# Nanobody mutants against holo-[acyl-carrier-protein] synthase

The target is holo-[acyl-carrier-protein] synthase from Pseudomonadota. The site is a mostly helical surface with adjoining loops, and the binder is a 115-residue nanobody. All structures and outcomes here are computed predictions and may not reflect real binding.

Target sequence: MIYGIGTDLVETSRITRLLEKYGERFARRLLTDEEWPEYAKSMQPAMFLAKRFAAKEALAKAFGTGIRHPVSLSHIGVTHDTLGKPYFKFHPELHTLVQNEGITRHHLSISDELNLACAFVILEK

Starting nanobody: QLQLVESGGGLVQAGGSMRLSCAASRNIYSFVAGWHRQAPGKQRELVAKIFLKSLYYADSVKGRFTISRDNTKNTVYLQMNSLKVEDTAVYYCAAHDQSVNKSYWGQGTQVTVSS

Computed backbone of the complex, before any changes:
Amino acid sequence: MIYGIGTDLVETSRITRLLEKYGERFARRLLTDEEWPEYAKSMQPAMFLAKRFAAKEALAKAFGTGIRHPVSLSHIGVTHDTLGKPYFKFHPELHTLVQNEGITRHHLSISDELNLACAFVILEK
Amino acid sequence: QLQLVESGGGLVQAGGSMRLSCAASRNIYSFVAGWHRQAPGKQRELVAKIFLKSLYYADSVKGRFTISRDNTKNTVYLQMNSLKVEDTAVYYCAAHDQSVNKSYWGQGTQVTVSS
């Protein structure tokens, strides 16, 4: 049974403006510590951040709350399995919400084209 | 079309300093600019990167190397201080245009650090 769905679109130009305005503080706020090493080495930093921003916003939409505690940027990690499929890794506080809401599985898909990142999230109960 | 031309390489004693320059044929402010190096028998590695106000340095060069740029001259610099023999490599300037996912490379400049 579907608990919720969320999708989000992020243009890399929006990310570039945020990086110009806030510098590394923006990226530090968006990414978990586990995500940072991959970002730091990326030759496509704006697209990297656009994908992560879209994924985390889509998740927040699937919860129906928007980005707010415990569905916060620092509680949402994005990683990949051995086949390169993306999935979320939740901070314990967010994992507690997931369990309390009866959510048993999640699905994450991330796509990009030119200057646009798209993410789609399904939460199952 | 973008051309990148490195200069400033050569021979230097260990503990010395050197500045590499990368002249671009047009403005590259919006590009991800960086320096890579390749030592004999090794894989090419990212040494330093600059994108807007964000900087990255490989652990092996932190505190010794500084990347900077002068957008009025379309030039990216790598200031290398406290050079070590293990810094010996061909250094390549690179710029990446994220808008079209295209990378551009210079021809490379040899840096040799003698003990």
């Amino acid at each position: 049974m579907i608990y919720g769905i969320g999708t989000d679109l992020v243009e890399t130009s929006r990310i570039t403006r945020l990086l110009e305005k806030y510098g590394e503080r923006f990226a530090r706020r968006l990414l978990t510590d586990e995500e940072w090493p991959e970002y730091a080495k990326s030759m496509q930093p704006a697209m990297f951040l656009a994908k992560r921003f879209a994924a985390k916003e889509a998740l927040a939409k699937a919860f129906g709350t928007g980005i707010r505690h415990p569905v916060s940027l620092s509680h949402i990690g994005v990683t990949h399995d051995t086949l390169g499929k993306p999935y979320f890794k939740f901070h314990p506080e967010l994992h507690t919400l997931v369990q309390n809401e009866g959510i048993t599985r999640h699905h994450l898909s991330i796509s990009d084209e030119l200057n646009l990142a798209c993410a789609f999230v399904i939460l199952e109960k | 079309q973008l051309q990148l031309v490195e200069s400033g390489g050569g021979l230097v004693q260990a503990g010395g300093s050197m500045r590499l320059s990368c002249a671009a044929s047009r403005n590259i402010y919006s590009f991800v600019a960086g320096w890579h190096r390749q030592a004999p028998g090794k894989q090419r590695e990212l040494v330093a990167k600059i994108f807007l106000k964000s900087l990255y340095y490989a652990d092996s060069v932190k505190g010794r190397f500084t990347i900077s740029r002068d957008n009025t001259k379309n030039t990216v610099y790598l200031q290398m201080n406290s050079l070590k023999v293990e810094d010996t490599a061909v250094y390549y300037c690179a710029a990446h245009d994220q808008s079209v996912n295209k990378s551009y490379w210079g021809q490379g400049t040899q840096v040799t650090v003698s003990s």

Numbering is sequential along each chain. Initially, binder Val32, His36, Lys49 and His96 surround target Met43, while binder Phe51 and Gln98 meet target Pro45. Each mutant is made from, and compared with, the best design so far, called the reference.

## 1. Tyrosine 29 to alanine

Binder Tyr29, in CDR1, has no steady contact with the target. Benchmarked against the reference, the alanine mutant ranks higher for predicted binding and replaces it.

Ala29 makes no steady contact either. Elsewhere, binder Asn101 gains a hydrogen bond to the backbone of target Leu114, and binder Gln98 leaves target Gln44, so the benefit is probably indirect.

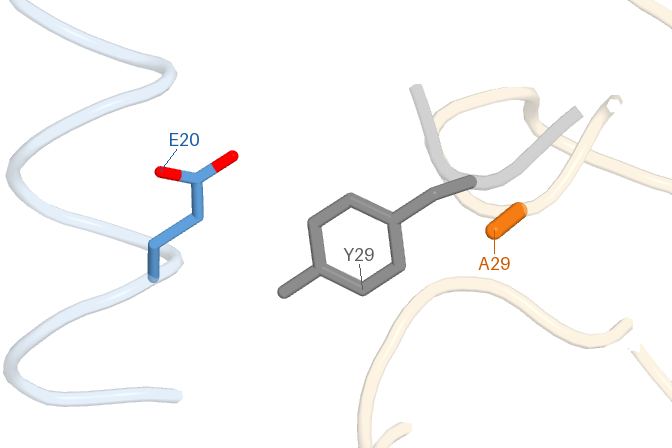
Tyrosine 29 to alanine is shown with target Glu20, with the old side chain gray, the new one orange and the target blue. Here and below, any dashes link polar atoms that lie close in one sampled model; the discussion ignores those that don't recur across predictions.

## 2. Serine 30 to lysine, glutamine 98 to asparagine

Ser30, in CDR1, lacks a steady partner. Gln98, in CDR3, rests on target Pro45 and Ala46 and hydrogen-bonds to the latter's backbone. Computationally, this mutant binds more favorably than the reference, and both mutations are kept.

Asn98 preserves those contacts and adds target Thr16, while Lys30 grazes target Glu20. The shorter amide may fit better, although neither mutation is tested alone.

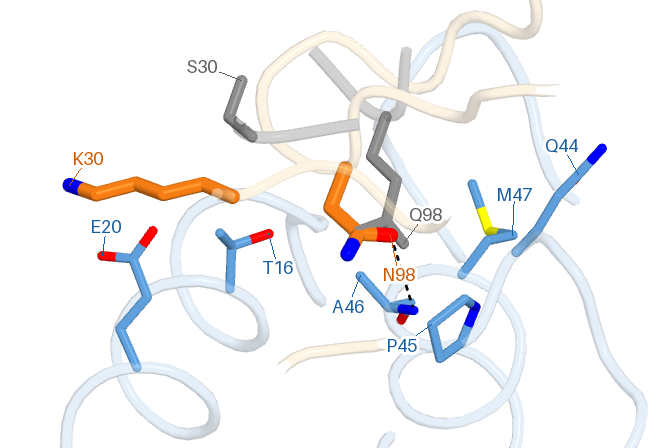
Glutamine 98 to asparagine and serine 30 to lysine appear with target Thr16, Glu20, Pro45 and Ala46.

## 3. Valine 32 to leucine, asparagine 101 to isoleucine

Val32, in CDR1, touches target Met43 and Pro45. Asn101, in CDR3, meets target Met47 and Asn115 and bonds to the Leu114 backbone. Grafting both mutations onto the reference greatly loosens its predicted grip.

No reliable pose emerges. Leucine may crowd its site, and isoleucine cannot form side-chain hydrogen bonds.

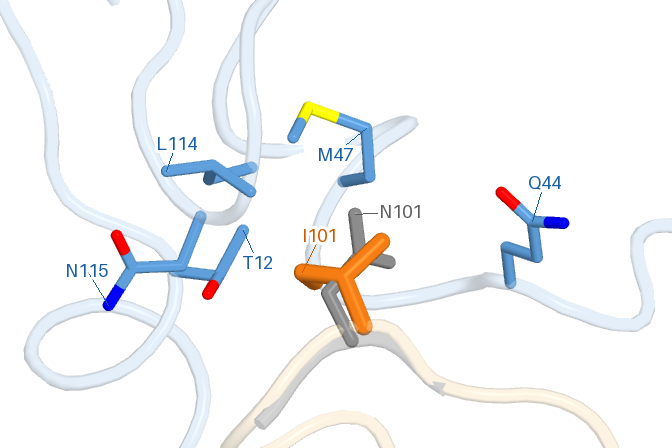
Asparagine 101 to isoleucine is laid onto the reference pose beside target Met47, Leu114 and Asn115.

## 4. Lysine 49 to phenylalanine, asparagine 98 to aspartate

Lys49, in CDR2, hydrogen-bonds to the backbone of target Ala40 and Ser42 and lies against Met43. Binder Asn98 contacts target Thr16, Pro45 and Ala46. Predicted binding strength is far lower than for the reference.

The binder cannot be placed with confidence. Both mutations remove side-chain hydrogen-bond donors, which the target's backbone carbonyls probably favor.

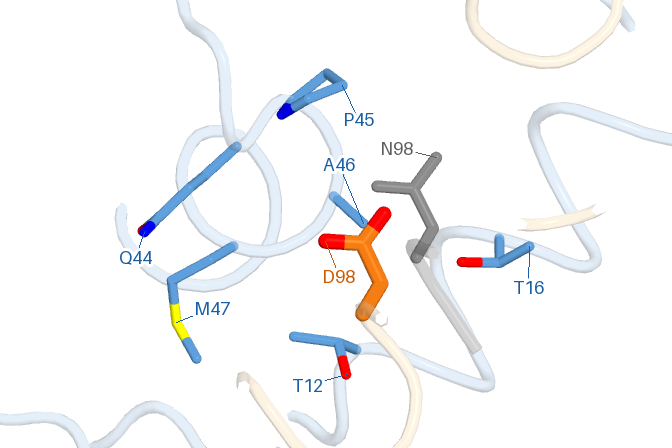
Asparagine 98 to aspartate is shown with target Thr16, Pro45 and Ala46.

## 5. Serine 99 to lysine

Ser99, in CDR3, only brushes target Thr16. With lysine there, binding is expected to persist about unchanged, and the reference stays.

Lys99 sits more fully against that threonine, apparently adding too little to matter.

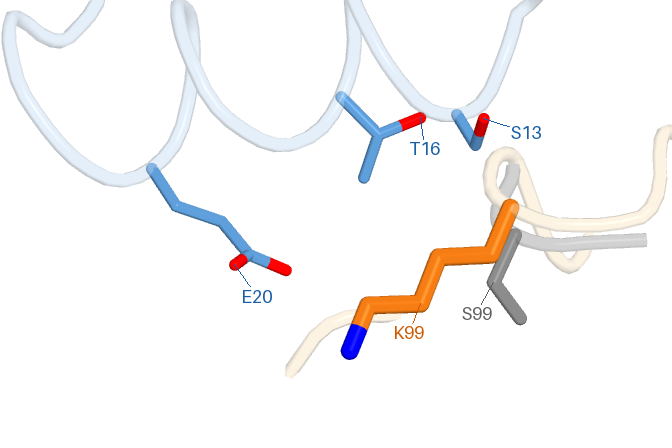
Serine 99 to lysine appears with target Ser13, Thr16 and Glu20.

## 6. Lysine 49 to asparagine, tyrosine 56 to alanine, serine 103 to glycine

Binder Lys49 bonds to the target backbone, Tyr56 in CDR2 covers target Ala40 and Lys41, and Ser103 in CDR3 skims target Gln44. Once all three are altered, the modelled grip is much looser.

No dependable pose results. Shortening both CDR2 side chains plausibly removes hydrogen bonds and packing together, but individual effects are unresolved.

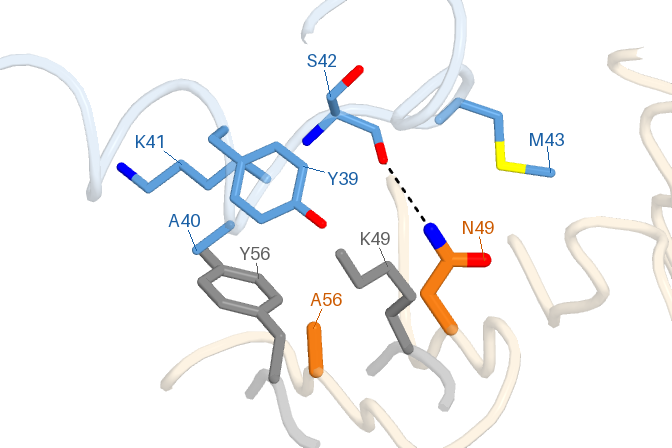
Lysine 49 to asparagine and tyrosine 56 to alanine are shown with target Tyr39 through Met43.

## 7. Serine 99 to tyrosine

Binder Ser99 still makes only marginal contact with target Thr16. Against the reference, the tyrosine mutant ranks higher for predicted binding and is carried forward.

Tyr99 lies along target Ser13, Thr16, Arg17 and Glu20. It hydrogen-bonds to that glutamate and, through its own backbone, to target Thr12. Covering more of this helix than lysine does probably explains the gain.

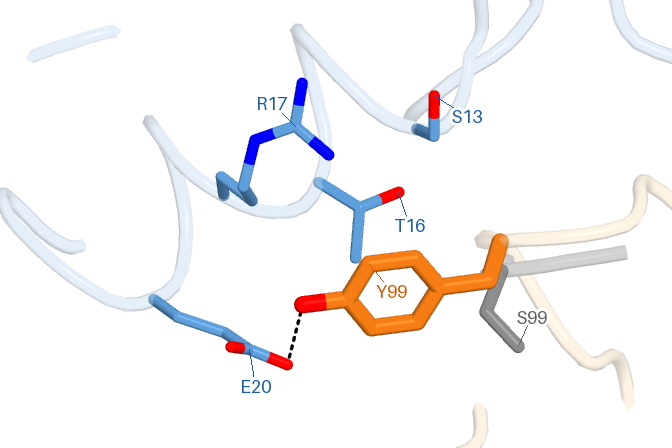
Serine 99 to tyrosine appears with target Ser13, Thr16, Arg17 and Glu20.

## 8. Valine 32 to aspartate

Binder Val32 sits against target Met43 and Pro45. Computationally, the aspartate mutant binds far less favorably than the reference.

Asp32 holds no steady contact, the pose shifts, and binder Leu46 and Lys49 lose their packing against target Met43. The likely cause is the cost of burying a charge against nonpolar side chains.

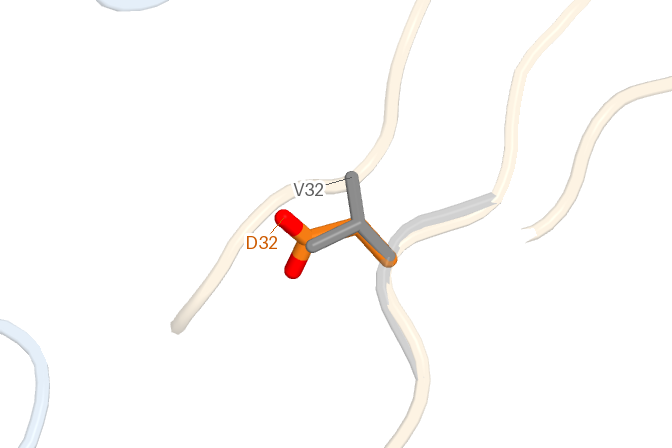
Valine 32 to aspartate is shown with the reference binder laid onto the mutant's pose.

## 9. Leucine 52 to valine, tyrosine 56 to leucine

In CDR2, Leu52 grazes target Leu19, and Tyr56 spans target Ala40 and Lys41. Introducing this pair into the reference loosens its predicted grip.

Val52 has no steady partner, Leu56 retains only target Ala40, and binder Ser54 loses its packing with target Glu24. The smaller side chains may lack the necessary reach.

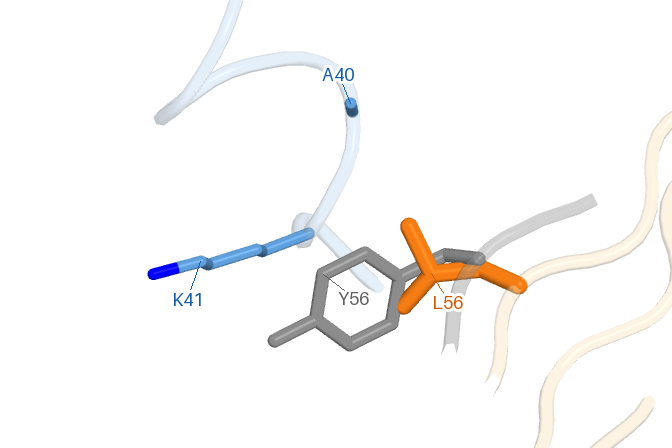
Tyrosine 56 to leucine appears with target Ala40 and Lys41.

## 10. Phenylalanine 51 to isoleucine, asparagine 98 to proline

Phe51, in CDR2, bridges target Leu19 and Pro45, while binder Asn98 engages target Thr12, Thr16, Pro45 and Ala46. Computed binding strength falls far below that of the reference.

Ile51 only skims target Pro45. Pro98 keeps its backbone bonds to target Thr12 and Thr16 but loses Pro45 and Ala46, including the hydrogen bond. Either loss could contribute.

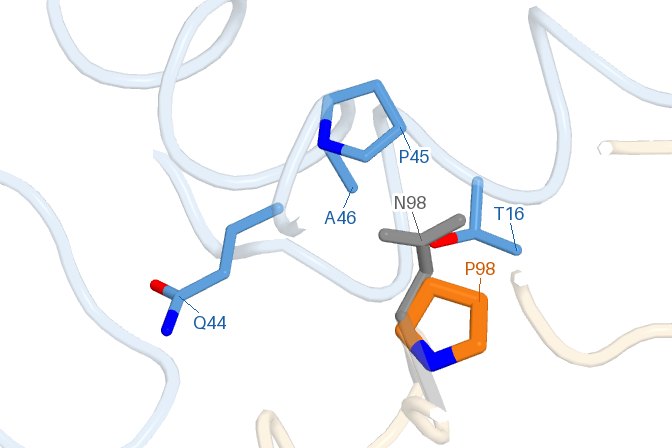
Asparagine 98 to proline is shown with target Thr16, Gln44, Pro45 and Ala46.

## 11. Valine 100 to isoleucine

Val100, in CDR3, lightly touches target Asn115. With isoleucine, binding is expected to stay about the same, and the mutation is not kept.

Ile100 makes only glancing contacts with target Thr12, Leu114 and Asn115, suggesting a peripheral position.

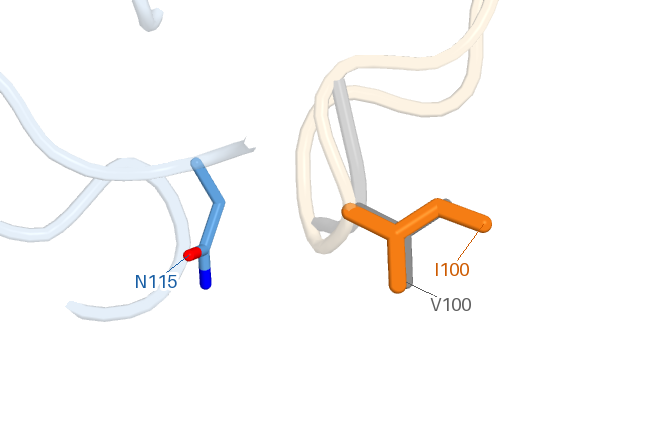
Valine 100 to isoleucine appears with target Asn115.

## 12. Valine 32 to tyrosine, tyrosine 99 to asparagine

Binder Val32 meets target Met43 and Pro45, and binder Tyr99 follows the target helix from Thr12 to Glu20. Changing both sharply loosens the modelled grip.

Tyr32 keeps the same partners, but the pose shifts and Asn99 merely brushes target Leu114 and Asn115. The bulky ring may displace the binder, while asparagine may be too short to cover the helix.

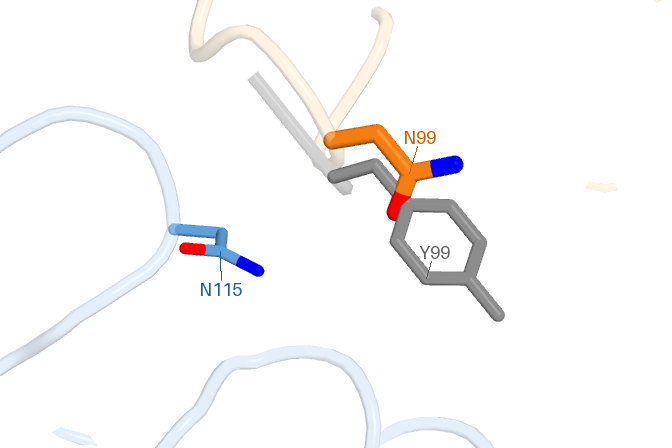
Tyrosine 99 to asparagine appears with target Asn115, the reference binder being laid onto the mutant's pose.

## 13. Glycine 34 to tryptophan, tyrosine 56 to glutamate, asparagine 101 to histidine

Gly34, in CDR1, just reaches target Met43. Binder Tyr56 covers target Ala40 and Lys41, and binder Asn101 engages target Met47, Leu114 and Asn115. This mutant ranks far below the reference for predicted binding.

Its pose is too uncertain to assign contacts. Crowding by tryptophan is one possible cause, and loss of the tyrosine ring is another.

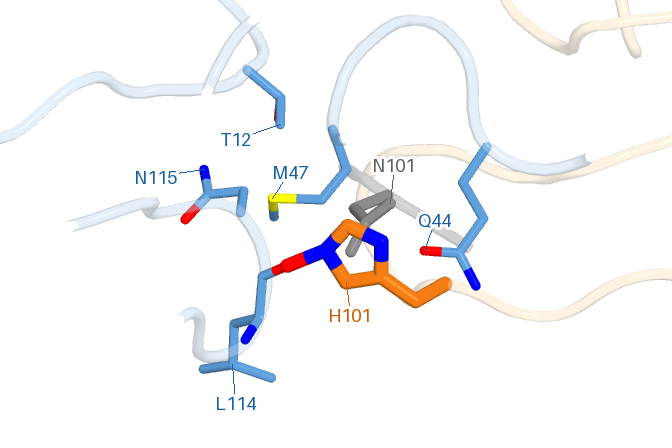
Asparagine 101 to histidine is shown with target Met47, Leu114 and Asn115.

## 14. Glycine 34 to phenylalanine, serine 54 to glycine, tyrosine 99 to arginine

Binder Gly34 borders target Met43, Ser54 in CDR2 hydrogen-bonds to target Glu24, and binder Tyr99 covers the helix around target Thr16. Computationally, this mutant binds much less favorably than the reference.

Binder Phe34 and Trp105 now press on target Met43 in place of binder Val32, Leu46 and Lys49. Gly54 loses the hydrogen bond, and Arg99 forms a salt bridge with target Glu20 but covers less helix. Any of these changes may contribute.

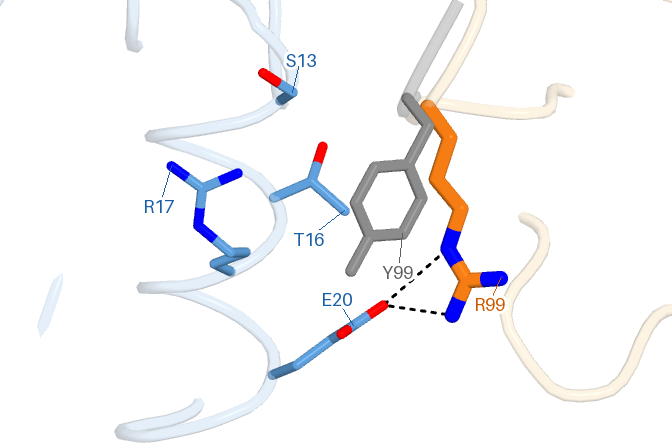
Tyrosine 99 to arginine appears with target Ser13, Thr16, Arg17 and Glu20.

## 15. Alanine 94 to phenylalanine

Ala94, in CDR3, makes slight contact with target Met43. Grafting phenylalanine onto the reference loosens its predicted grip.

Binder Phe94 and Trp105 gain packing against the methionine, while binder Val32, Leu46 and Lys49 lose it. The ring probably fills space that the methionine otherwise occupies.

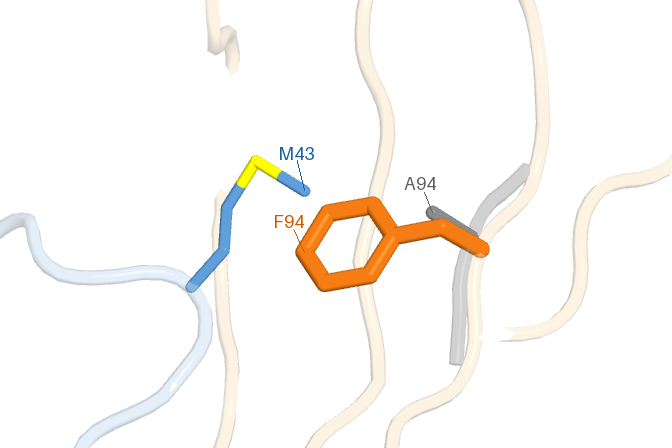
Alanine 94 to phenylalanine is shown with target Met43.

## 16. Valine 32 to threonine, phenylalanine 51 to tyrosine, tyrosine 99 to methionine

Binder Val32 touches target Met43 and Pro45, binder Phe51 meets target Leu19 and Pro45, and binder Tyr99 runs from target Thr12 to Glu20. With these mutations, binding is expected to strengthen, and the mutant becomes the reference.

Thr32 and Tyr51 keep their predecessors' partners. Met99 retains the helix contacts except target Glu20, which binder Leu52 now touches. The tyrosine's hydrogen bond to that glutamate therefore seems dispensable, but the contacts do not show which mutation provides the gain.

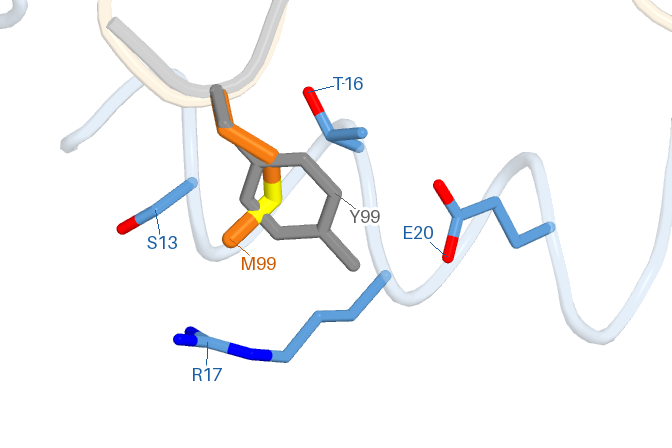
Tyrosine 99 to methionine appears with target Ser13, Thr16, Arg17 and Glu20.

## Final design and site preferences

Mutant 16 is the best overall, with predicted binding far above the start and a confidently modelled interface. It carries Ala29, Lys30, Thr32, Tyr51, Asn98 and Met99.

Final sequence: QLQLVESGGGLVQAGGSMRLSCAASRNIAKFTAGWHRQAPGKQRELVAKIYLKSLYYADSVKGRFTISRDNTKNTVYLQMNSLKVEDTAVYYCAAHDNMVNKSYWGQGTQVTVSS

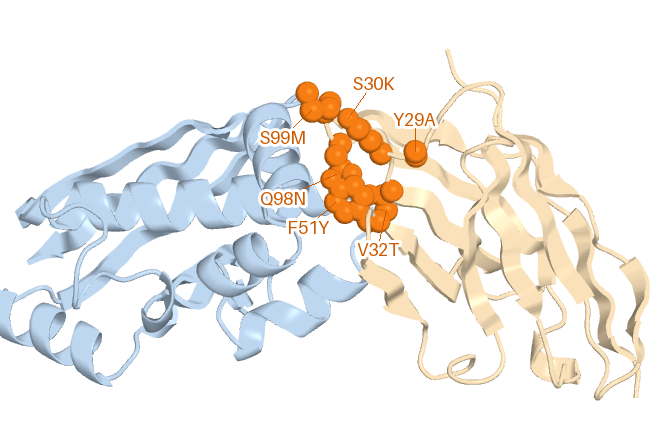
The final complex shows the target in pale blue, the binder in pale orange and side chains differing from the start as orange spheres.

The predictions favor a pocket for target Met43, lined by binder residue 32, Lys49 and framework His36 and Leu46. Position 32 suits compact, uncharged valine or threonine, and positions 34 and 94 appear best left small.

Around this pocket, the favored designs hydrogen-bond to the target backbone through binder Lys49, Asn98 and Asn101, and to target Glu24 through binder Ser54. They keep aromatic rings at position 51, against target Leu19 and Pro45, and at position 56, against target Ala40 and Lys41. At position 99, a large uncharged side chain such as tyrosine or methionine covers the helix around target Thr16.

The predictions disfavor a negative charge at position 32 and added bulk in the methionine pocket. On the less direct evidence of combined mutations, they also disfavor removing the hydrogen-bond donors or the CDR2 aromatic rings.